The site on the PTS system lactose-specific EIIA component poses a mixed chemical problem. Its helices expose many acidic side chains alongside alanines, leucines and a tyrosine, so an antibody must accommodate charged and nonpolar surface within one footprint.

Target sequence: MMGFQIIGVAGDAFDYFFEGARLYLTDEKEAAEESIKAGQALLAQVHTLQTKLIQAEANEEEVPYSVIMSHAQDHLTIAISWGRYCELLLQGGNVHA

Starting antibody Fv: VH: EVQLEQSGAELMKPGASVKISCKATGYTSRSYYMEWIKQRPGHSLEWIGEIFARIQETYYNEKVKGKVTFTADASSNTAYMQLSSLTSEDSAVYYCARTEPVDQYWGQGTTLTVSS VL: DIELTQSPATLSVTPGDSVSLSCRASQSVRKYVHWYQQKSHESPRLLIKYAKRLDSGIPSRFSGSGSGTDFTLSINSVETEDFGVYFCQQRDSKPLTFGGGTKLDIK

Modelled complex:
């Protein structure tokens, strides 16, 4: 149940980040910013769910483990990585001096 | 191919409450903004606010705070706007607009008439 | 709230004329302006996104320009189906706001 929620929301966040990056690379920076912000809002929701899981494990509560939950973490990692890439794009990408 | 269908016209008495619906067809995604816009006769368009349907996060124009409540039902692909304590100033056409960062779709409008 | 002032309030033209509609914001909205057309008894129709990006299916005779506080919608060779009211909307900060509209009439 929770695994499918994470997959869905993280997948949507990735879609917004990917579209944001595409818009940025085609010089549509305003649309890119809006798409990236939507992705960030979705990612914040998944982080809340993940924090609850960590707290449950730390309290020795039963935390469901499954192939679906493992797959959900992979989706979350992909979305986080793309979110960080998009942050770099919006900053204009600093270069080495 | 996204189409938004709003509920029908409403004739209401002052002090009542009304709930206007906006149903999307042609989409399965639940990650969208639903915006609501008011247009009184002889006036311009007024942005009421929005809900990010996936996470149920709302923003209300301060001018309508306390009068309006947004909800979204993922199972029916329908968003709702409830107006309370109706007055004649609430008589208007109300539009829903589904917004993704690139695309935007509008409903046909719902006419609300508040009269004694 | 960011106020948008549209001018003129009414513009009367003959089909075939070219026109420009103005939208001025009370503070910079960068390029976060959309333009809409509304015909009698219809919902608004999105024409231009982000000051200059033509929405899908909108004829190329429509174009938009500007940034900051001054924005223009241009119609090259007005056609009879173009008559109606045109609104600008800023999307830079909430609450989102619309201009008062410019009515495009047949002369």
């Amino acid at each position: 149940m929770m695994g499918f929620q994470i997959i869905g929301v993280a997948g949507d966040a990735f879609d917004y980040f990917f579209e944001g990056a595409r818009l940025y690379l085609t010089d549509e920076k305003e649309a890119a910013e809006e798409s990236i912000k939507a992705g960030q809002a979705l990612l914040a929701q998944v982080h809340t769910l993940q924090t609850k899981l960590i707290q449950a494990e730390a309290n020795e509560e039963e935390v469901p483990y499954s192939v679906i939950m493992s797959h959900a973490q992979d989706h979350l990692t992909i979305a986080i990585s793309w979110g960080r890439y998009c942050e770099l794009l919006l900053q204009g990408g600093n270069v080495h001096a | 191919e996204v189409q938004l269908e709003q509920s029908g016209a409403e004739l209401m008495k002052p002090g009542a409450s009304v709930k206007i619906s906006c149903k999307a067809t042609g989409y399965t995604s639940r990650s969208y903004y639903m915006e609501w816009i008011k247009q009184r006769p002889g006036h311009s368009l007024e942005w009421i606010g929005e809900i990010f349907a996936r996470i149920q996060e709302t923003y209300y124009n301060e001018k309508v705070k306390g009068k309006v409540t947004f909800t979204a039902d993922a199972s029916s692909n329908t968003a709702y706007m409830q107006l309370s304590s109706l007055t004649s100033e609430d008589s208007a056409v109300y539009y829903c607009a589904r917004t993704e960062p690139v695309d935007q779709y509008w409903g046909q409008g719902t006419t609300l008439t508040v009269s004694s | 709230d960011i106020e948008l002032t549209q001018s003129p309030a009414t513009l009367s033209v003959t089909p075939g004329d070219s026109v420009s509609l103005s939208c001025r914001a009370s503070q910079s909205v960068r390029k976060y302006v959309h333009w809409y057309q509304q015909k009698s008894h219809e919902s608004p129709r999105l024409l231009i996104k982000y000051a200059k990006r033509l929405d899908s299916g909108i004829p190329s005779r429509f174009s938009g320009s500007g940034s900051g506080t001054d924005f223009t919608l241009s119609i090259n060779s007005v056609e009879t189906e173009d008559f109606g009211v045109y609104f600008c909307q800023q999307r830079d900060s909430k609450p989102l706001t619309f201009g008062g509209g410019t009515k495009l009439d047949i002369k």

All structures and binding changes here are computed, and none is measured. The prefixes H: and L: mark the antibody's heavy and light chains, and unprefixed residues belong to the target. Numbering runs sequentially along each chain. The baseline is the best design so far, and a mutant succeeds it only by improving on it.

Swapped into the starting design together, Y to F at positions H:32 and H:33 and Y to P at position L:32 impair predicted binding. The heavy-chain tyrosines only graze Y16 and A38, whereas L:Y32 lies against E30 and E34 and hydrogen-bonds to E33. The mutant cannot be placed reliably on the target. Proline is a plausible cause, but its effect is not isolated.

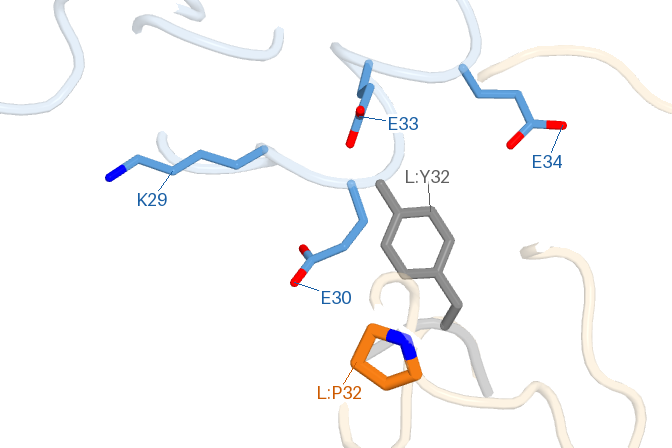
Y to P at position L:32 near E30, E33 and E34, with the old side chain gray, the new one orange and target residues blue. Each close-up shows one of several predicted models, with close polar atoms joined by dashes; the discussion ignores those that don't recur across predictions.

There is reason to expect that combining Y to E at position H:33, F to N at position H:52 and Y to L at position L:50 weakens binding. In the baseline, H:F52 covers the nonpolar patch of A38, A41 and L42, while L:Y50 rests on E30, A31 and E34 and hydrogen-bonds to E34. The new contacts are uncertain, and losing either ring could matter.

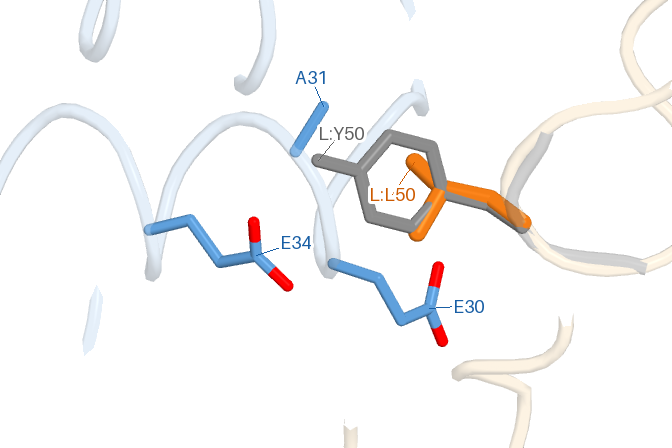
Y to L at position L:50, overlaid on the baseline pose beside E30, A31 and E34.

The mutant with R to F at position H:54 is expected to bind less tightly than the baseline. H:R54 forms a salt bridge with D12 and touches L42. No dependable pose emerges for the mutant, but phenylalanine cannot pair with a carboxylate, which suggests that the charge matters.

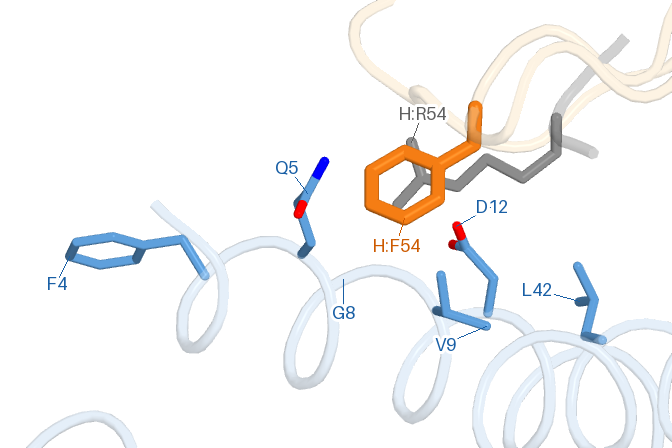
R to F at position H:54, with G8, V9, D12 and L42.

For Y to W at position H:33, F to Y at position H:52 and Y to T at position L:50, binding is predicted to fall. These replacements add bulk near A38, bring a hydroxyl to the nonpolar patch and remove the ring over A31. Without a trustworthy structure, their contributions remain unresolved.

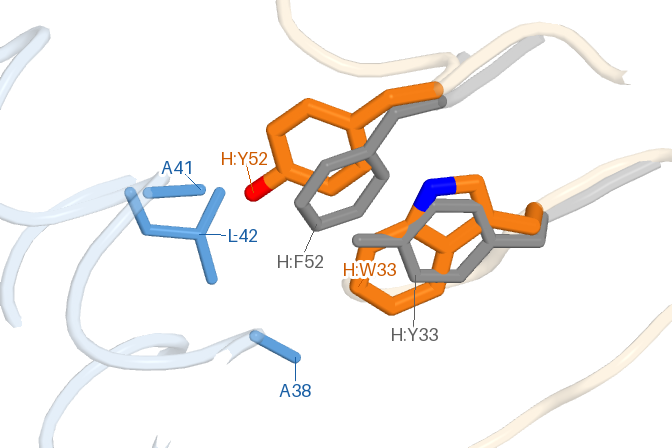
F to Y at position H:52 and Y to W at position H:33, overlaid on the baseline pose beside A38, A41 and L42.

Introduced together, F to L at position H:52, R to F at position H:54 and Y to F at position L:50 impair modelled binding. The mutant lacks the groups that bond to D12 and E34, and its placement is uncertain. The H:54 replacement is already unfavorable alone, so the other two cannot be judged.

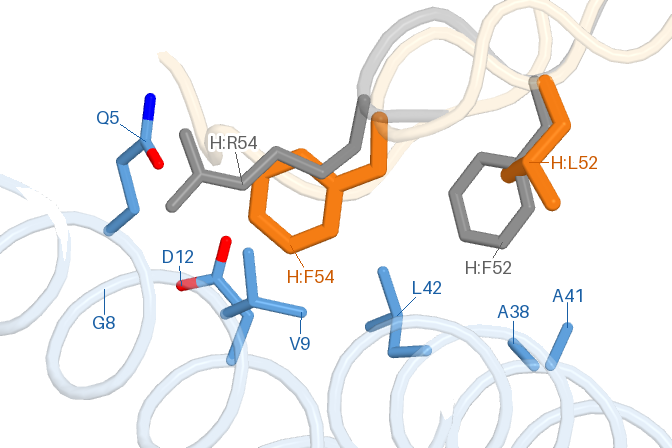
R to F at position H:54 and F to L at position H:52, overlaid on the baseline pose near D12, A38, A41 and L42.

Y to D at position L:50 is expected to make binding weaker. Although the new geometry is unresolved, aspartate removes the ring and would put a negative charge beside E30 and E34. Lost packing and repulsion are both plausible.

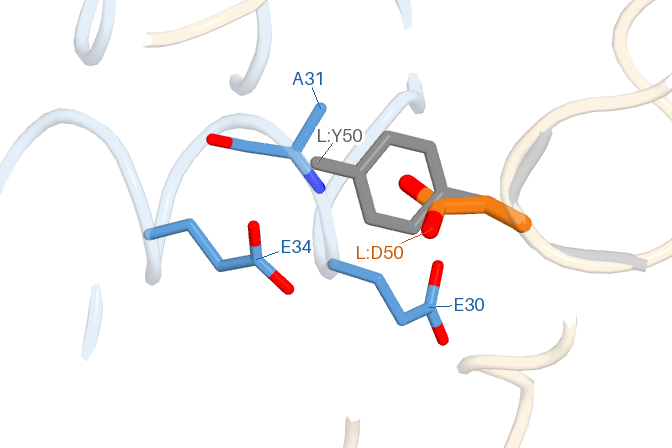
Y to D at position L:50, overlaid on the baseline pose beside E30, A31 and E34.

The mutant with R to T at position L:91 is predicted to bind less tightly. L:R91 only brushes E34, and the mutant has no reliable pose, so direct contacts explain little. The arginine may offset the target's negative charge or support the antibody's loops.

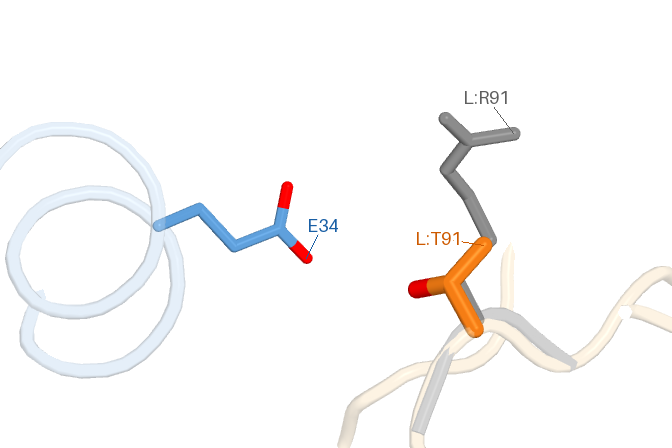
R to T at position L:91, overlaid on the baseline pose beside E34.

For S to R at position H:29, the model expects binding to rise. Serine makes no steady target contact, whereas arginine reaches Y16, and nearby H:S31 gains contact with L42. The longer side chain probably helps by extending the interface over the tyrosine ring. This mutant becomes the baseline.

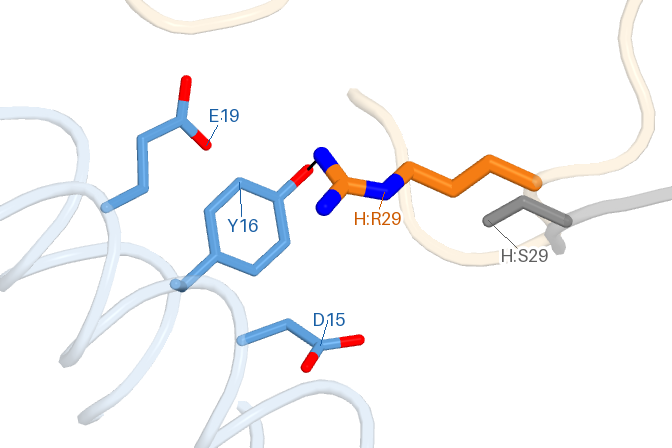
S to R at position H:29, with D15, Y16 and E19.

Swapped into this baseline, F to I at position H:52 impairs predicted binding. Phenylalanine spans A38, A41 and L42, but isoleucine only skims A41. H:I55 also loses A41, although H:S31 gains contact with Y16. Hydrophobicity alone appears insufficient without the ring's reach and flat shape.

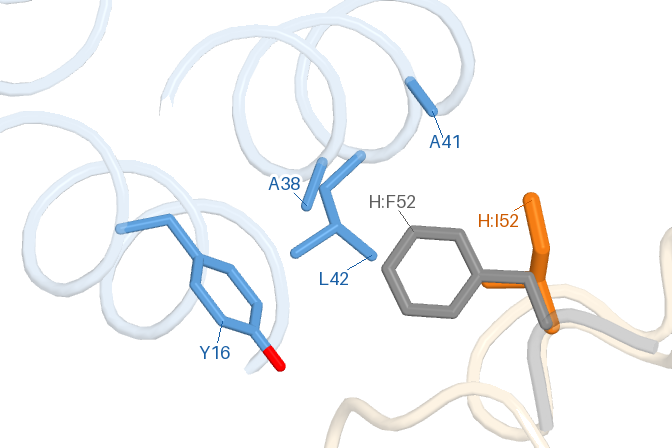
F to I at position H:52, with Y16, A38, A41 and L42.

There is reason to expect that V to T at position H:102 strengthens binding. Both side chains sit against L23, while the mutant loses the contact of H:R54 with L42 and the hydrogen bond from L:Y50 to E34. The contacts do not explain the gain, though a hydroxyl on a similar shape may suit the polar surroundings. The replacement is carried forward.

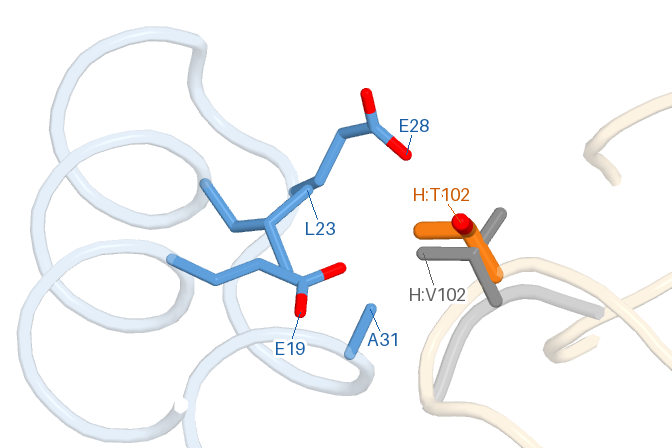
V to T at position H:102, with E19, L23, E28 and A31.

The mutant with S to A at position H:31, A to M at position H:53 and Y to F at position L:32 is expected to bind more tightly. H:A31 gives up a hydrogen bond to D12 but still touches D12 and L42 and keeps the backbone hydrogen bond to Y16. L:F32 trades its hydrogen bond to E33 for packing and stays against E30 and E34. Neither residue at H:53 steadily contacts the target, and H:I55 loses A41. Both hydroxyls seem dispensable, but no single replacement can be credited. All three enter the baseline.

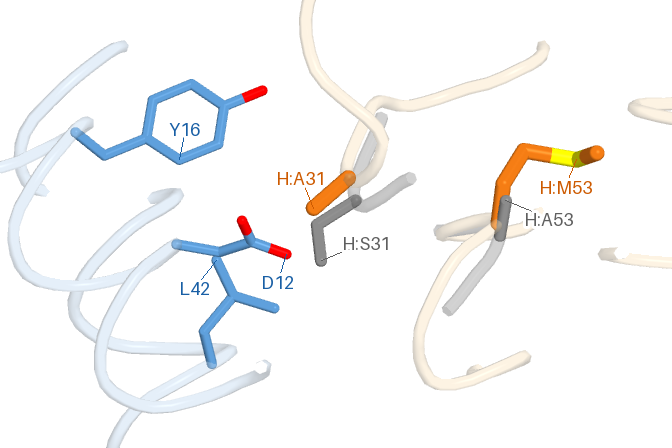
S to A at position H:31 and A to M at position H:53, with D12, Y16 and L42.

For Q to R at position H:56, E to L at position H:100 and R to K at position L:53, binding is predicted to hold. H:56 still lacks a steady contact, and H:L100 just reaches Y16. L:R53 touches E28 and hydrogen-bonds to the D27 backbone, whereas lysine forms a salt bridge with E28, possibly an even exchange. The baseline is retained.

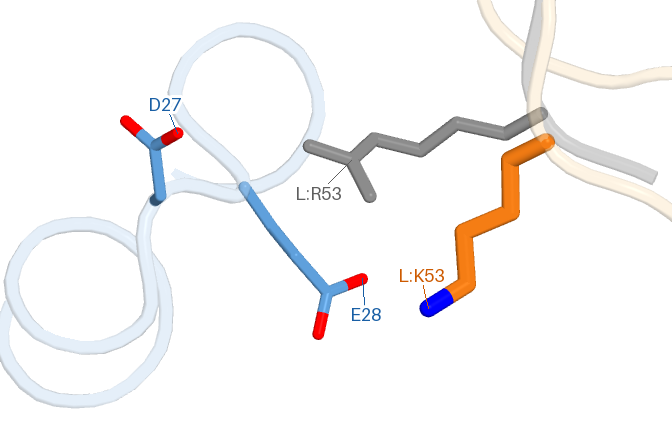
R to K at position L:53, with D27 and E28.

Placed in the baseline, E to Q at position H:57 leaves predicted binding about the same. Glutamate has no steady contact and glutamine only grazes A41, consistent with a peripheral position. The replacement is not kept.

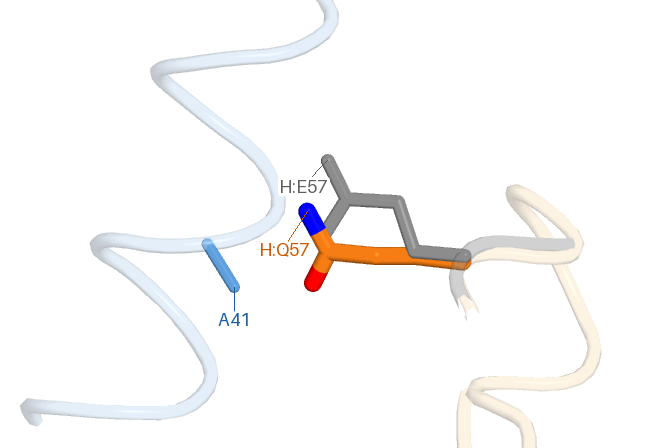
E to Q at position H:57, with A41.

Combining R to H at position H:29, R to N at position H:54 and F to H at position L:32 is expected to weaken binding. In the current baseline, H:R29 lies against Y16, hydrogen-bonds to it and forms a salt bridge with E19; histidine keeps only the packing. H:N54 reduces the D12 salt bridge to a hydrogen bond and loses arginine's contacts with G8 and V9. L:H32 keeps E30 and hydrogen-bonds to E33, but both it and L:Y50 lose E34. The missing charge pairs are a likely, though unisolated, cause.

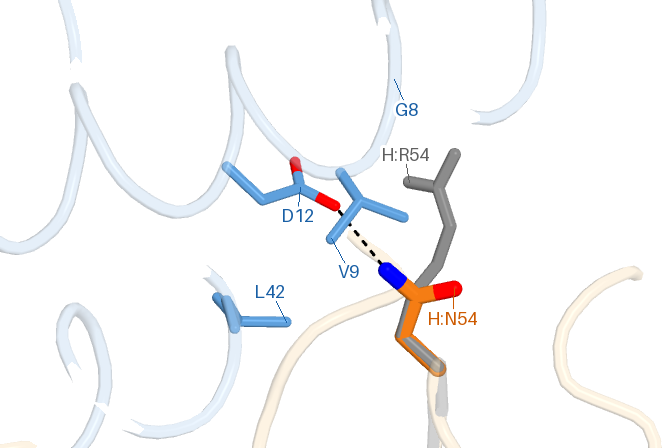
R to N at position H:54, with G8, V9, D12 and L42.

The mutant with only E to L at position H:100 is predicted to bind about as well as the baseline. Glutamate makes no steady contact, and leucine's marginal contact with Y16 apparently adds little. Glutamate stays.

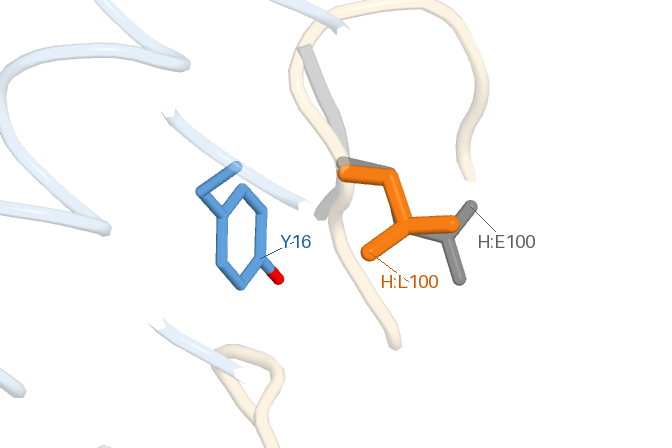
E to L at position H:100, with Y16.

For F to R at position H:52, K to W at position L:31 and Y to F at position L:50, the model expects binding to fall sharply. The replacements bring a charge to the nonpolar patch, exchange the lysine against E30 for a bulky ring and remove a hydroxyl near E34. No credible pose results. Burying arginine could be costly, but the three effects cannot be separated.

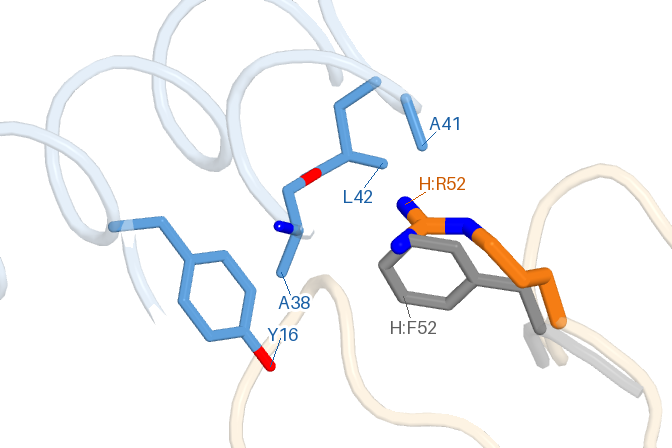
F to R at position H:52, overlaid on the baseline pose beside Y16, A38, A41 and L42.

Introduced alone, F to H at position H:52 impairs modelled binding. Histidine retains only a light touch on L42, while H:R54 loses G8 and H:P101 loses Y16. A smaller, more polar ring seems unable to cover the patch as phenylalanine does.

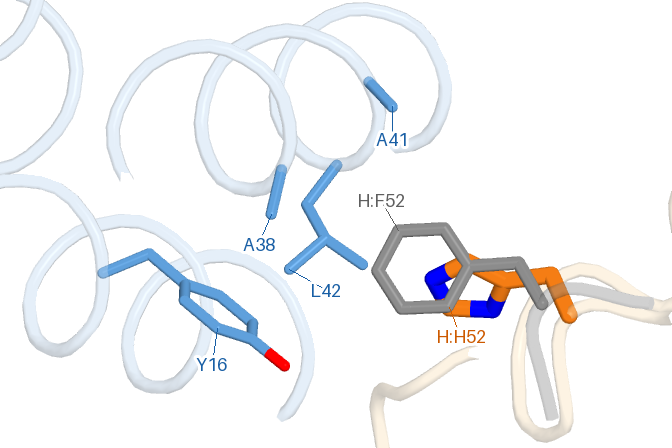
F to H at position H:52, with Y16, A38, A41 and L42.

The best design overall carries H:R29, H:A31, H:M53, H:T102 and L:F32. Its predicted binding is far better than that of the starting design, and its interface is modelled with moderate confidence.

Final Fv: VH: EVQLEQSGAELMKPGASVKISCKATGYTRRAYYMEWIKQRPGHSLEWIGEIFMRIQETYYNEKVKGKVTFTADASSNTAYMQLSSLTSEDSAVYYCARTEPTDQYWGQGTTLTVSS VL: DIELTQSPATLSVTPGDSVSLSCRASQSVRKFVHWYQQKSHESPRLLIKYAKRLDSGIPSRFSGSGSGTDFTLSINSVETEDFGVYFCQQRDSKPLTFGGGTKLDIK

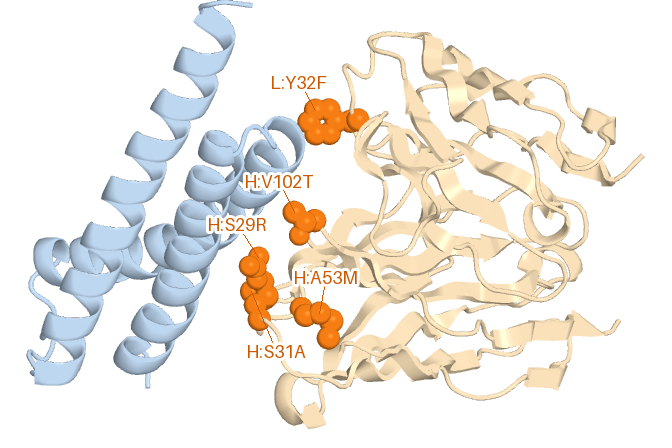
The final complex, with the target pale blue, the antibody pale orange and side chains that differ from the start as orange spheres.

The predictions favor a binder that covers the nonpolar patch and meets the surrounding acids with long, basic side chains. The clearest preferences are phenylalanine at H:52 over A38, A41 and L42, arginine at H:54 beside D12, and arginine at H:29 reaching Y16 and E19. Compact residues fit at H:31 and H:102, with threonine preferred to valine against L23. On the light chain, the favored design lays L:F32 and L:Y50 across the stretch from E30 to E34 and keeps L:R91 despite its minimal contact, while L:53 appears to accept arginine or lysine. The predictions argue against branched or polar substitutes for H:F52, an acid at L:50, and removing the positive charges that pair with the target's carboxylates.